User: The target is a thioredoxin-dependent peroxiredoxin from Spirochaetota: MLSLGSSAPSVPVTDDQDNTVTLQDYSGRNVVVYAYPKDDTPGCTAEACSFRDQSSAIAQAGAIVLGVSPDTPASHRKFKEKYNLNFTLLSDPEHRLLEALGAWGEKTSYGKTSIGVLRSTFIFNPQGILIKSWPKVSPQSHGEEIATFLQEA

The starting nanobody, numbered sequentially: QVQLVESGGGSVQAGGSLRLSCAASGTTSSLGEIGWFRQAPGKEREGVAALDLTKGTTYYADSVKGRFTVSLDNAKNTVYLQMNSLKPEDTALYYCAAAKYHPEPIYDEDDLNYWGQGTQVTVSA

Predicted structure:
């Protein structure tokens, strides 16, 4: 995992509107970056919906939310439309941003070992410095957990 | 939709055996994977064994390799977990869980589509 106090990685990715961006393009605000395995699966949907449902609280705390997965921008647009998601999803199909975050690696699913996205969350301050991370995330109420952290910070 | 019902739990002395059953009903032809998980009090849930329903490949946690065997009875839509040489450390609530077939693997247990209610296994010294 990226160490606390590190700068946000300068890895170009494509947003859900086919624009090339880096995390630095969002500087000036607290930025919540959450890594998830795949669009439109039960846990990833629950996680995304929890952020959607907390969007007002997160915005009031001066933060924005970015999701990142290996899915394509087209997949992200379908996922956003299906669940009325109101934040940006970043496409990282070669997992370069995910690797730079430390959110790509070996995971032992219960009964097998594979390589993929490690469900995690990172908060960068307005200067692009990592101030908090969750190396392991339980998706069901994660948006509430993030909103609570931001309100108390 | 799929429903999973576990059975076969109980109490056994160390060194004994139990066979757990996971009976699946509903749209079971849509499943691509089924697995066994367990959770002991105060511990994180861990994957025990899995069966890839497409390829027939089985997977086992290191802690159970050589002692546990997963098998499928297609006629009964039932997956079994044969547990031999049981140890007190195997005491846990055992669940079966299943995922819909997906051409690219899902590697997170939070993305399994269906879960059973669990069956208790208690191994006494």
């Amino acid at each position: 995992m990226l160490s606390l106090g590190s700068s946000a990685p300068s890895v170009p990715v494509t947003d859900d509107q086919d624009n090339t961006v880096t995390l630095q393009d969002y500087s000036g605000r607290n930025v919540v970056v959450y890594a998830y395995p795949k669009d439109d699966t039960p846990g990833c949907t629950a996680e995304a919906c929890s952020f959607r449902d907390q969007s007002s609280a997160i915005a009031q705390a001066g933060a924005i939310v970015l999701g990142v997965s290996p899915d394509t921008p087209a997949s992200h647009r379908k996922f956003k439309e299906k669940y009325n998601l109101n934040f940006t999803l970043l496409s990282d199909p070669e997992h370069r941003l995910l690797e730079a975050l430390g959110a790509w690696g070996e995971k032992t699913s219960y009964g097998k070992t594979s390589i993929g996205v490690l469900r995690s969350t990172f908060i960068f301050n307005p200067q692009g410095i990592l101030i908090k991370s969750w190396p392991k995330v339980s998706p069901q109420s994660h948006g509430e957990e993030i909103a609570t952290f931001l309100q108390e910070a | 939709q799929v429903q999973l019902v576990e059975s076969g739990g109980g109490s056994v002395q160390a060194g004994g055996s139990l066979r757990l059953s996971c009976a699946a009903s509903g749209t079971t032809s849509s499943l691509g994977e089924i697995g066994w998980f367990r959770q002991a009090p105060g511990k994180e849930r861990e994957g025990v064994a899995a069966l890839d329903l497409t390829k027939g490949t089985t997977y086992y946690a290191d802690s159970v390799k050589g002692r546990f065997t997963v098998s499928l009875d297609n006629a009964k839509n039932t997956v079994y977990l044969q547990m031999n040489s049981l140890k007190p450390e195997d005491t846990a609530l055992y669940y079966c869980a299943a995922a819909k077939y997906h051409p690219e693997p899902i590697y997170d247990e939070d993305d399994l589509n269906y879960w059973g209610q669990g069956t208790q296994v208690t191994v006494s010294a």

All structures and binding outcomes here are predictions, untested by experiment.

What do the nanobody swaps G35F, D111E and L112I do together?

Model: G35 in CDR1 has no stable contact. In CDR3, L112 grazes target P42, while D111 hydrogen-bonds to target T41 and the G43 and C44 backbone, and forms a salt bridge with R119. Computed binding goes up, making this mutant the baseline. E111 keeps those bonds, I112 has no lasting partner, and F35 replaces binder F37 against target Y110. That packing may help, but the swaps' effects cannot be separated.

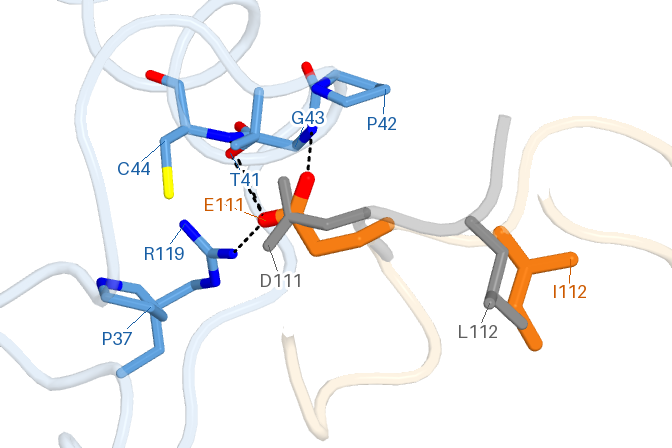
D111E and L112I near target T41, P42, G43, C44 and R119, with old side chains gray, new ones orange and target residues blue. Each close-up shows one of several predicted models, with close polar atoms joined by dashes; the text follows the consensus of the predictions, so the two can differ.

User: What about Y59F, D110M and E111D?

Model: Y59 in CDR2 rests against target Y110 and K112, D110 pairs with target R119 and touches P139, and E111 holds the bonds just described. Predicted affinity decreases. D111 preserves those bonds, but F59 loses target Y110, and M110 trades its salt bridge for a backbone bond to target G43. Any of the three could be responsible.

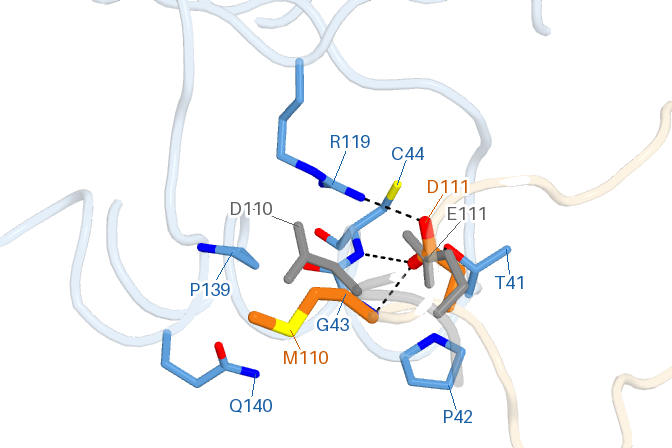
E111D and D110M beside target T41, G43, R119 and P139.

User: And E104Y?

Model: E104 in CDR3 forms a salt bridge with target K38. The swap is expected to hurt. No reliable pose emerges, so losing the charge pair is only a possible explanation.

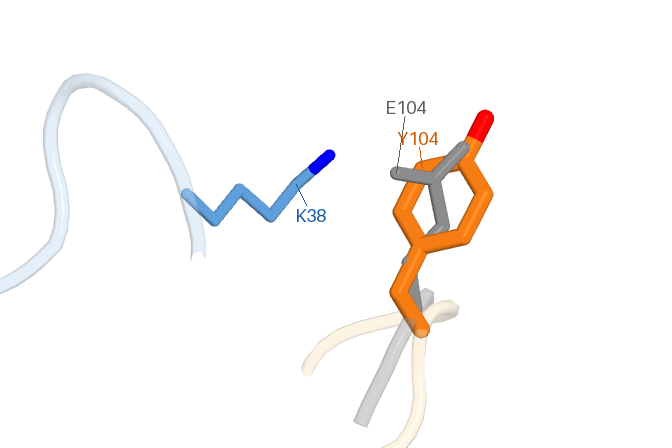
E104Y overlaid on the baseline pose, beside target K38.

User: How does E104Q compare?

Model: It replaces the same partner of target K38, and the mutant is predicted to bind more weakly than the baseline. Q104 still hydrogen-bonds to the lysine, suggesting that a neutral amide cannot fully replace the charge here.

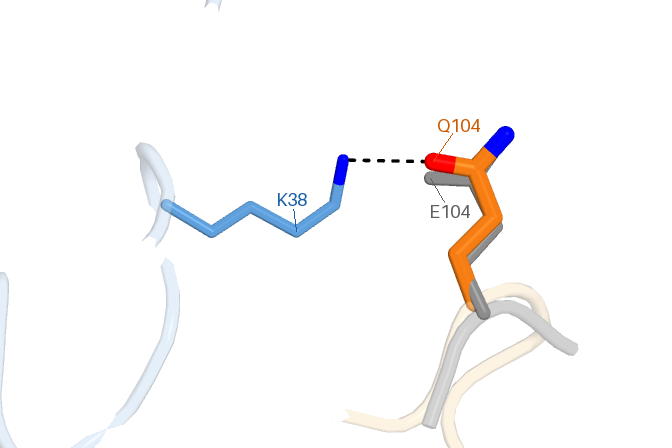
E104Q beside target K38.

User: What happens with F35Y, D110E and E111Q?

Model: F35 touches target Y110, D110 meets target R119 and P139, and E111 bonds to target T41, G43, C44 and R119. Computed binding goes down sharply, with no dependable pose. Neutralizing E111 is a plausible cause, since backbone amides and arginine suit a carboxylate, but that swap is not isolated.

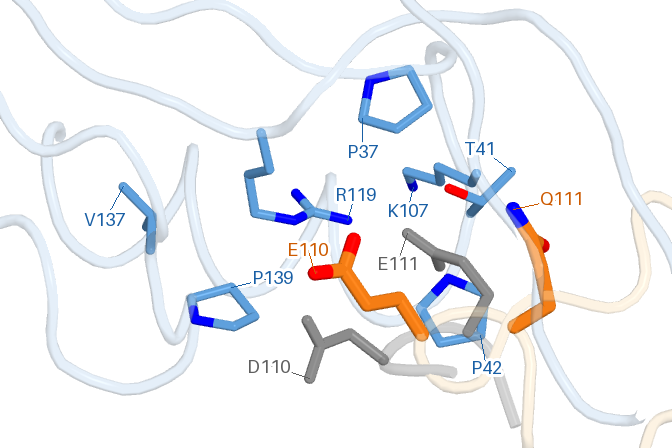
D110E and E111Q overlaid on the baseline pose, near target T41, R119 and P139.

User: What does Y59V do?

Model: Y59 lies against target Y110 and K112. With valine, predicted affinity decreases. V59 touches both residues too, so the contacts alone do not explain the drop.

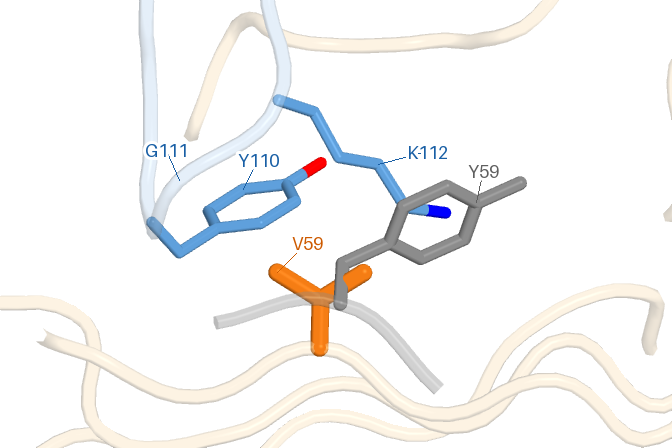
Y59V beside target Y110, G111 and K112.

User: And D110Y?

Model: D110 pairs with target R119 and touches P139. The mutant is predicted to bind more tightly and becomes the baseline. Binder Y110 lies against target S138 and P139 and makes a backbone hydrogen bond with G43. Aromatic rings sit well on proline, which may outweigh losing both this position's salt bridge and the one between binder E104 and target K38.

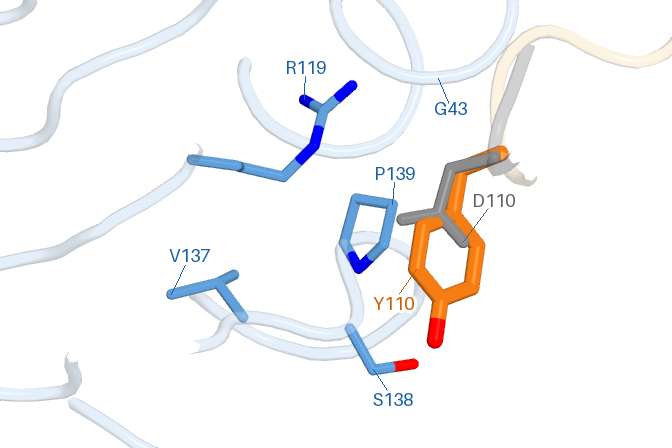
D110Y near target G43, R119, S138 and P139.

User: How about F35M, Y107F and D108A together?

Model: F35 contacts target Y110. In CDR3, Y107 hydrogen-bonds to target K112 and touches S114, while D108 forms salt bridges with target K107 and R119. Predicted affinity decreases greatly, and the nanobody cannot be placed with confidence. Losing those polar links may contribute, though no single swap can be blamed.

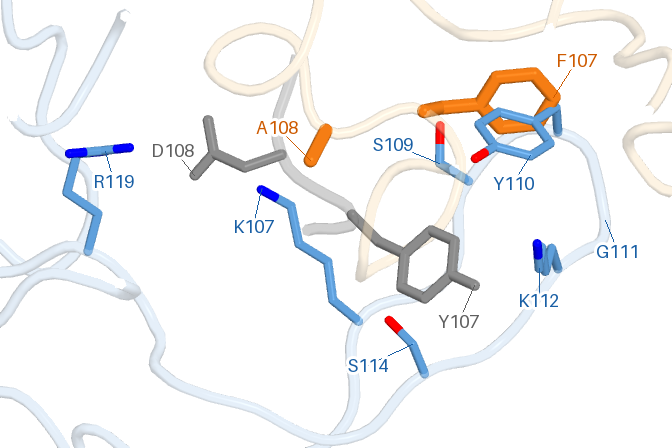
Y107F and D108A overlaid on the baseline pose, near target K107, K112, S114 and R119.

User: What about Y110I in the binder?

Model: The tyrosine covers target S138 and P139, with its backbone bonded to G43. This swap is expected to hurt badly. I110 touches target G43 and P139 but loses S138 and the backbone bond. Binder I106 leaves target P37 and K38, and binder Y107 loses its bond to target K112 while gaining contact with K107. A branched side chain in place of a flat ring may shift the whole loop.

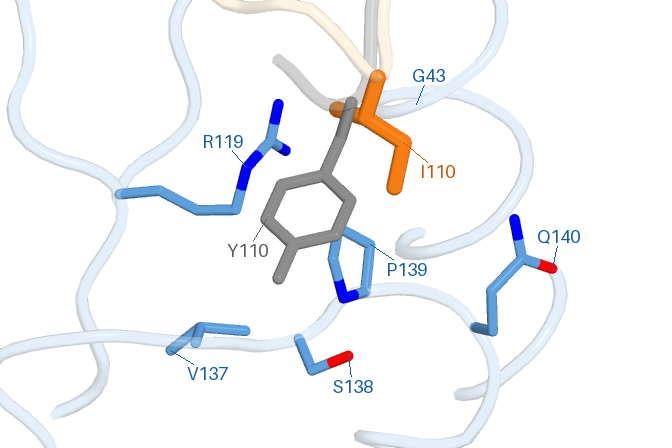
Y110I near target G43, S138 and P139.

User: And D108S?

Model: D108 bridges target K107 and R119. Computed binding goes down steeply. S108 has no stable partner, binder I106 leaves target P37 and K38, and binder Y107 loses its bond to target K112. New backbone bonds from binder Y60 and I106 apparently cannot replace an acid between two positive charges.

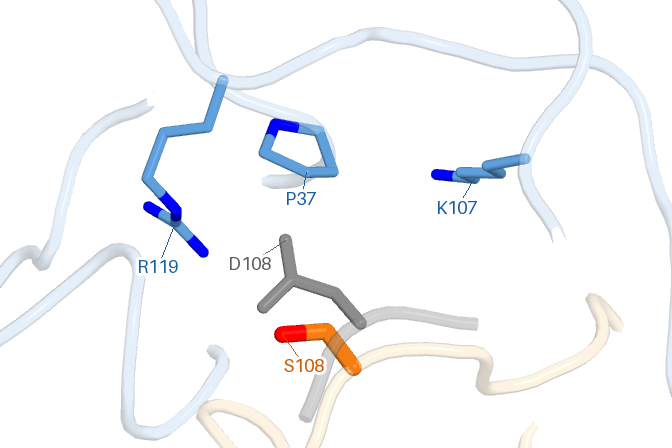
D108S near target P37, K107 and R119.

User: What does D108F give?

Model: It replaces the same bridge to target K107 and R119, and the mutant is predicted to bind far more weakly. There is no trustworthy pose to inspect, but bulk seems no substitute for charge.

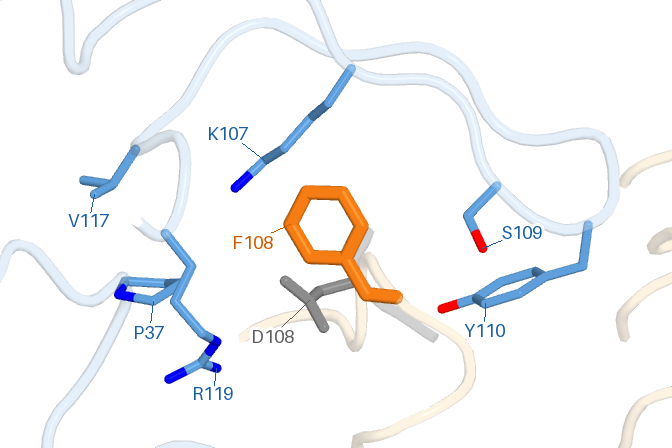
D108F near target P37, K107, V117 and R119.

User: How does Y59G fare?

Model: Y59 supports target Y110 and K112. Predicted affinity decreases. Glycine only brushes them, and binder Y107 loses its bond to target K112, although binder Y60 gains a backbone bond to target G111. Together with valine, this suggests that the broad tyrosine side chain is useful.

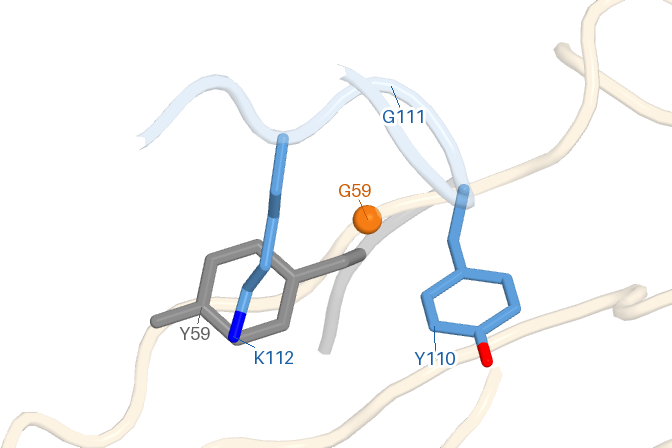
Y59G beside target Y110, G111 and K112.

User: What if F35G, Y110D and E111D are combined?

Model: F35 touches target Y110, binder Y110 meets target G43, S138 and P139, and E111 bonds to target T41, G43, C44 and R119. Computed binding goes down a long way, without a credible pose. All three revert to their starting residues, so losing both aromatic contacts is a plausible reason.

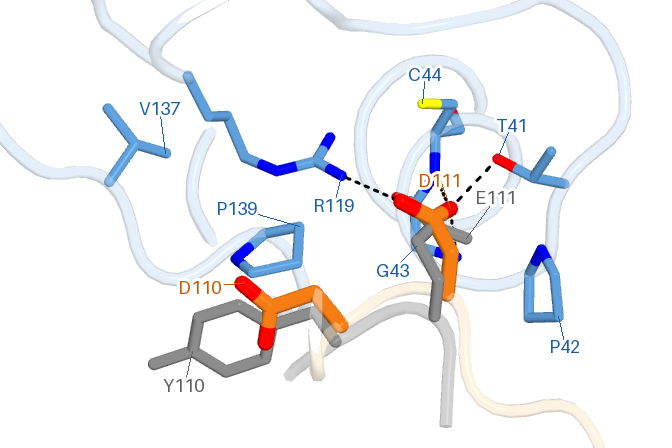
Y110D and E111D near target T41, G43, C44, R119 and P139.

User: And D108E?

Model: D108 reaches both target K107 and R119. Lengthening it is expected to hurt, though less than serine or phenylalanine. E108 keeps only the salt bridge to R119, and packing around target Y110 rearranges. Charge seems to matter most, with aspartate's length fitting better.

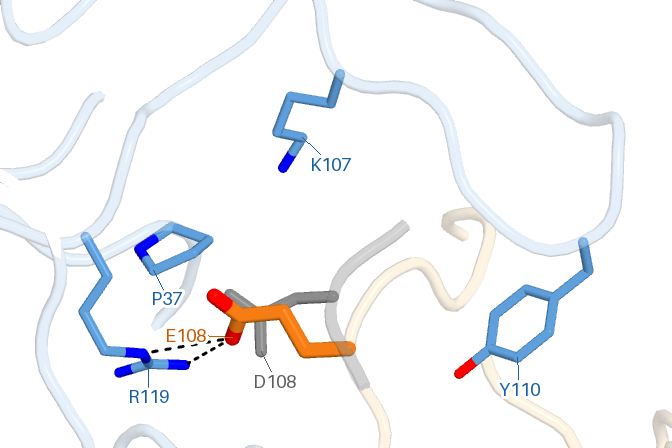
D108E near target P37, K107, Y110 and R119.

User: What about Y107L?

Model: Y107 hydrogen-bonds to target K112 and leans on K112 and S114. Predicted affinity increases, and this mutant becomes the baseline. L107 makes a backbone hydrogen bond with target K107 and nestles against target K107 through Y110 and K112 through S114. Leucine probably fits this hairpin more closely than the ring does.

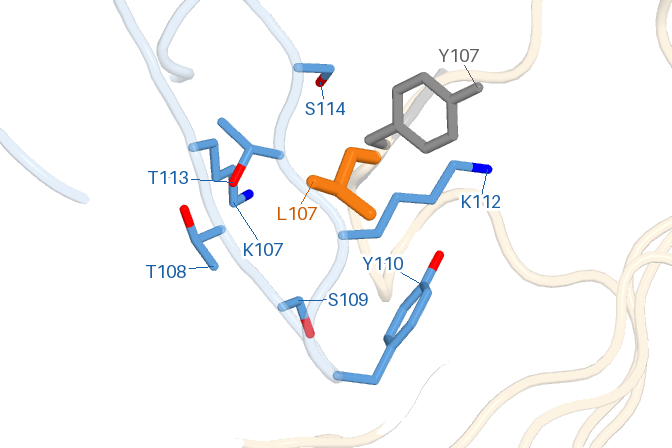
Y107L beside target K107, T108, S109, Y110, K112, T113 and S114.

User: How do Y59E, L107E and Y110V do together?

Model: Y59 touches target Y110 and K112, L107 lines the hairpin, and binder Y110 bonds to target G43 and S138 while covering P139. The mutant is predicted to bind much more weakly, and its placement is uncertain. Putting acids at two packing sites and removing a ring from another could each contribute.

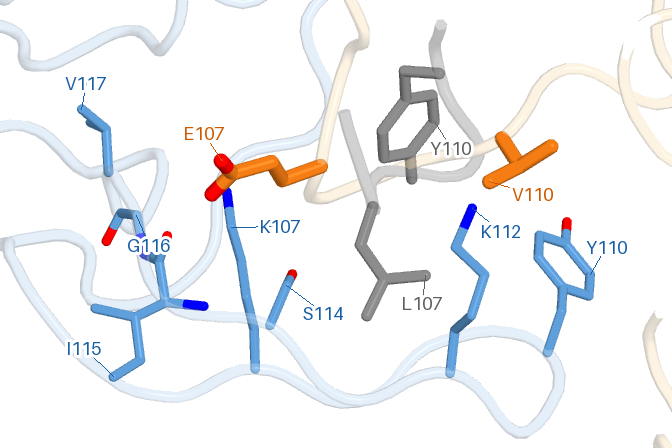
L107E and Y110V with target K107, Y110, K112 and S114.

User: And E33W?

Model: E33 in CDR1 forms a salt bridge with target K112. Computed binding goes down. W33 finds no lasting partner, binder L107 loses its backbone bond, and binder I106 leaves target P37 and K38. New hairpin contacts from binder G47, P105 and I106 apparently do not compensate for these losses and the missing charge pair.

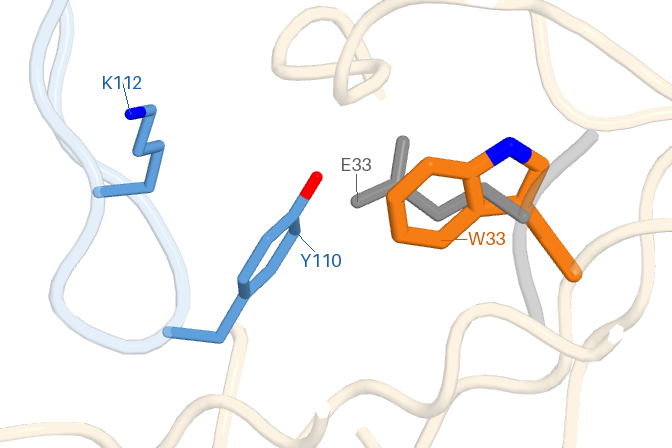
E33W near target Y110 and K112.

User: Which design comes out best overall?

Model: The one carrying G35F, Y107L, D110Y, D111E and L112I: QVQLVESGGGSVQAGGSLRLSCAASGTTSSLGEIFWFRQAPGKEREGVAALDLTKGTTYYADSVKGRFTVSLDNAKNTVYLQMNSLKPEDTALYYCAAAKYHPEPILDEYEINYWGQGTQVTVSA

It is predicted to bind far more tightly than the start, with moderate confidence in the modelled interface.

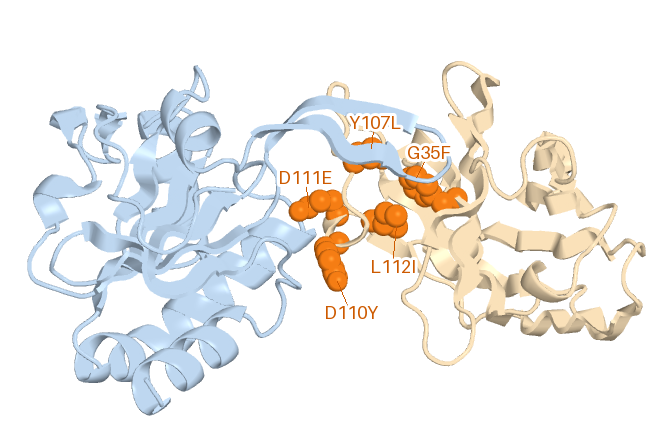
The final complex, with the target pale blue, the binder pale orange and side chains that differ from the start as orange spheres.

User: What does this target want from a binder?

Model: The predictions favor well-placed acids surrounded by close packing, mostly from CDR3. Binder 108 suits aspartate, reaching target K107 and R119. At binder 111, either acid engages target T41, G43, C44 and R119, though no single swap tests that position. Binder 33 suits glutamate, facing target K112.

For packing, they favor leucine at binder 107 along the hairpin, tyrosine at binder 110 over target S138 and P139, and tyrosine at binder 59 against target Y110 and K112. Binder F35 also meets target Y110, but its own contribution is unresolved.

They argue against neutralizing or lengthening binder D108, shrinking Y59, putting isoleucine at 110, or replacing E33 with tryptophan. An aromatic ring is expected to help where it finds a surface to lie on, and to hurt where it merely displaces a salt bridge.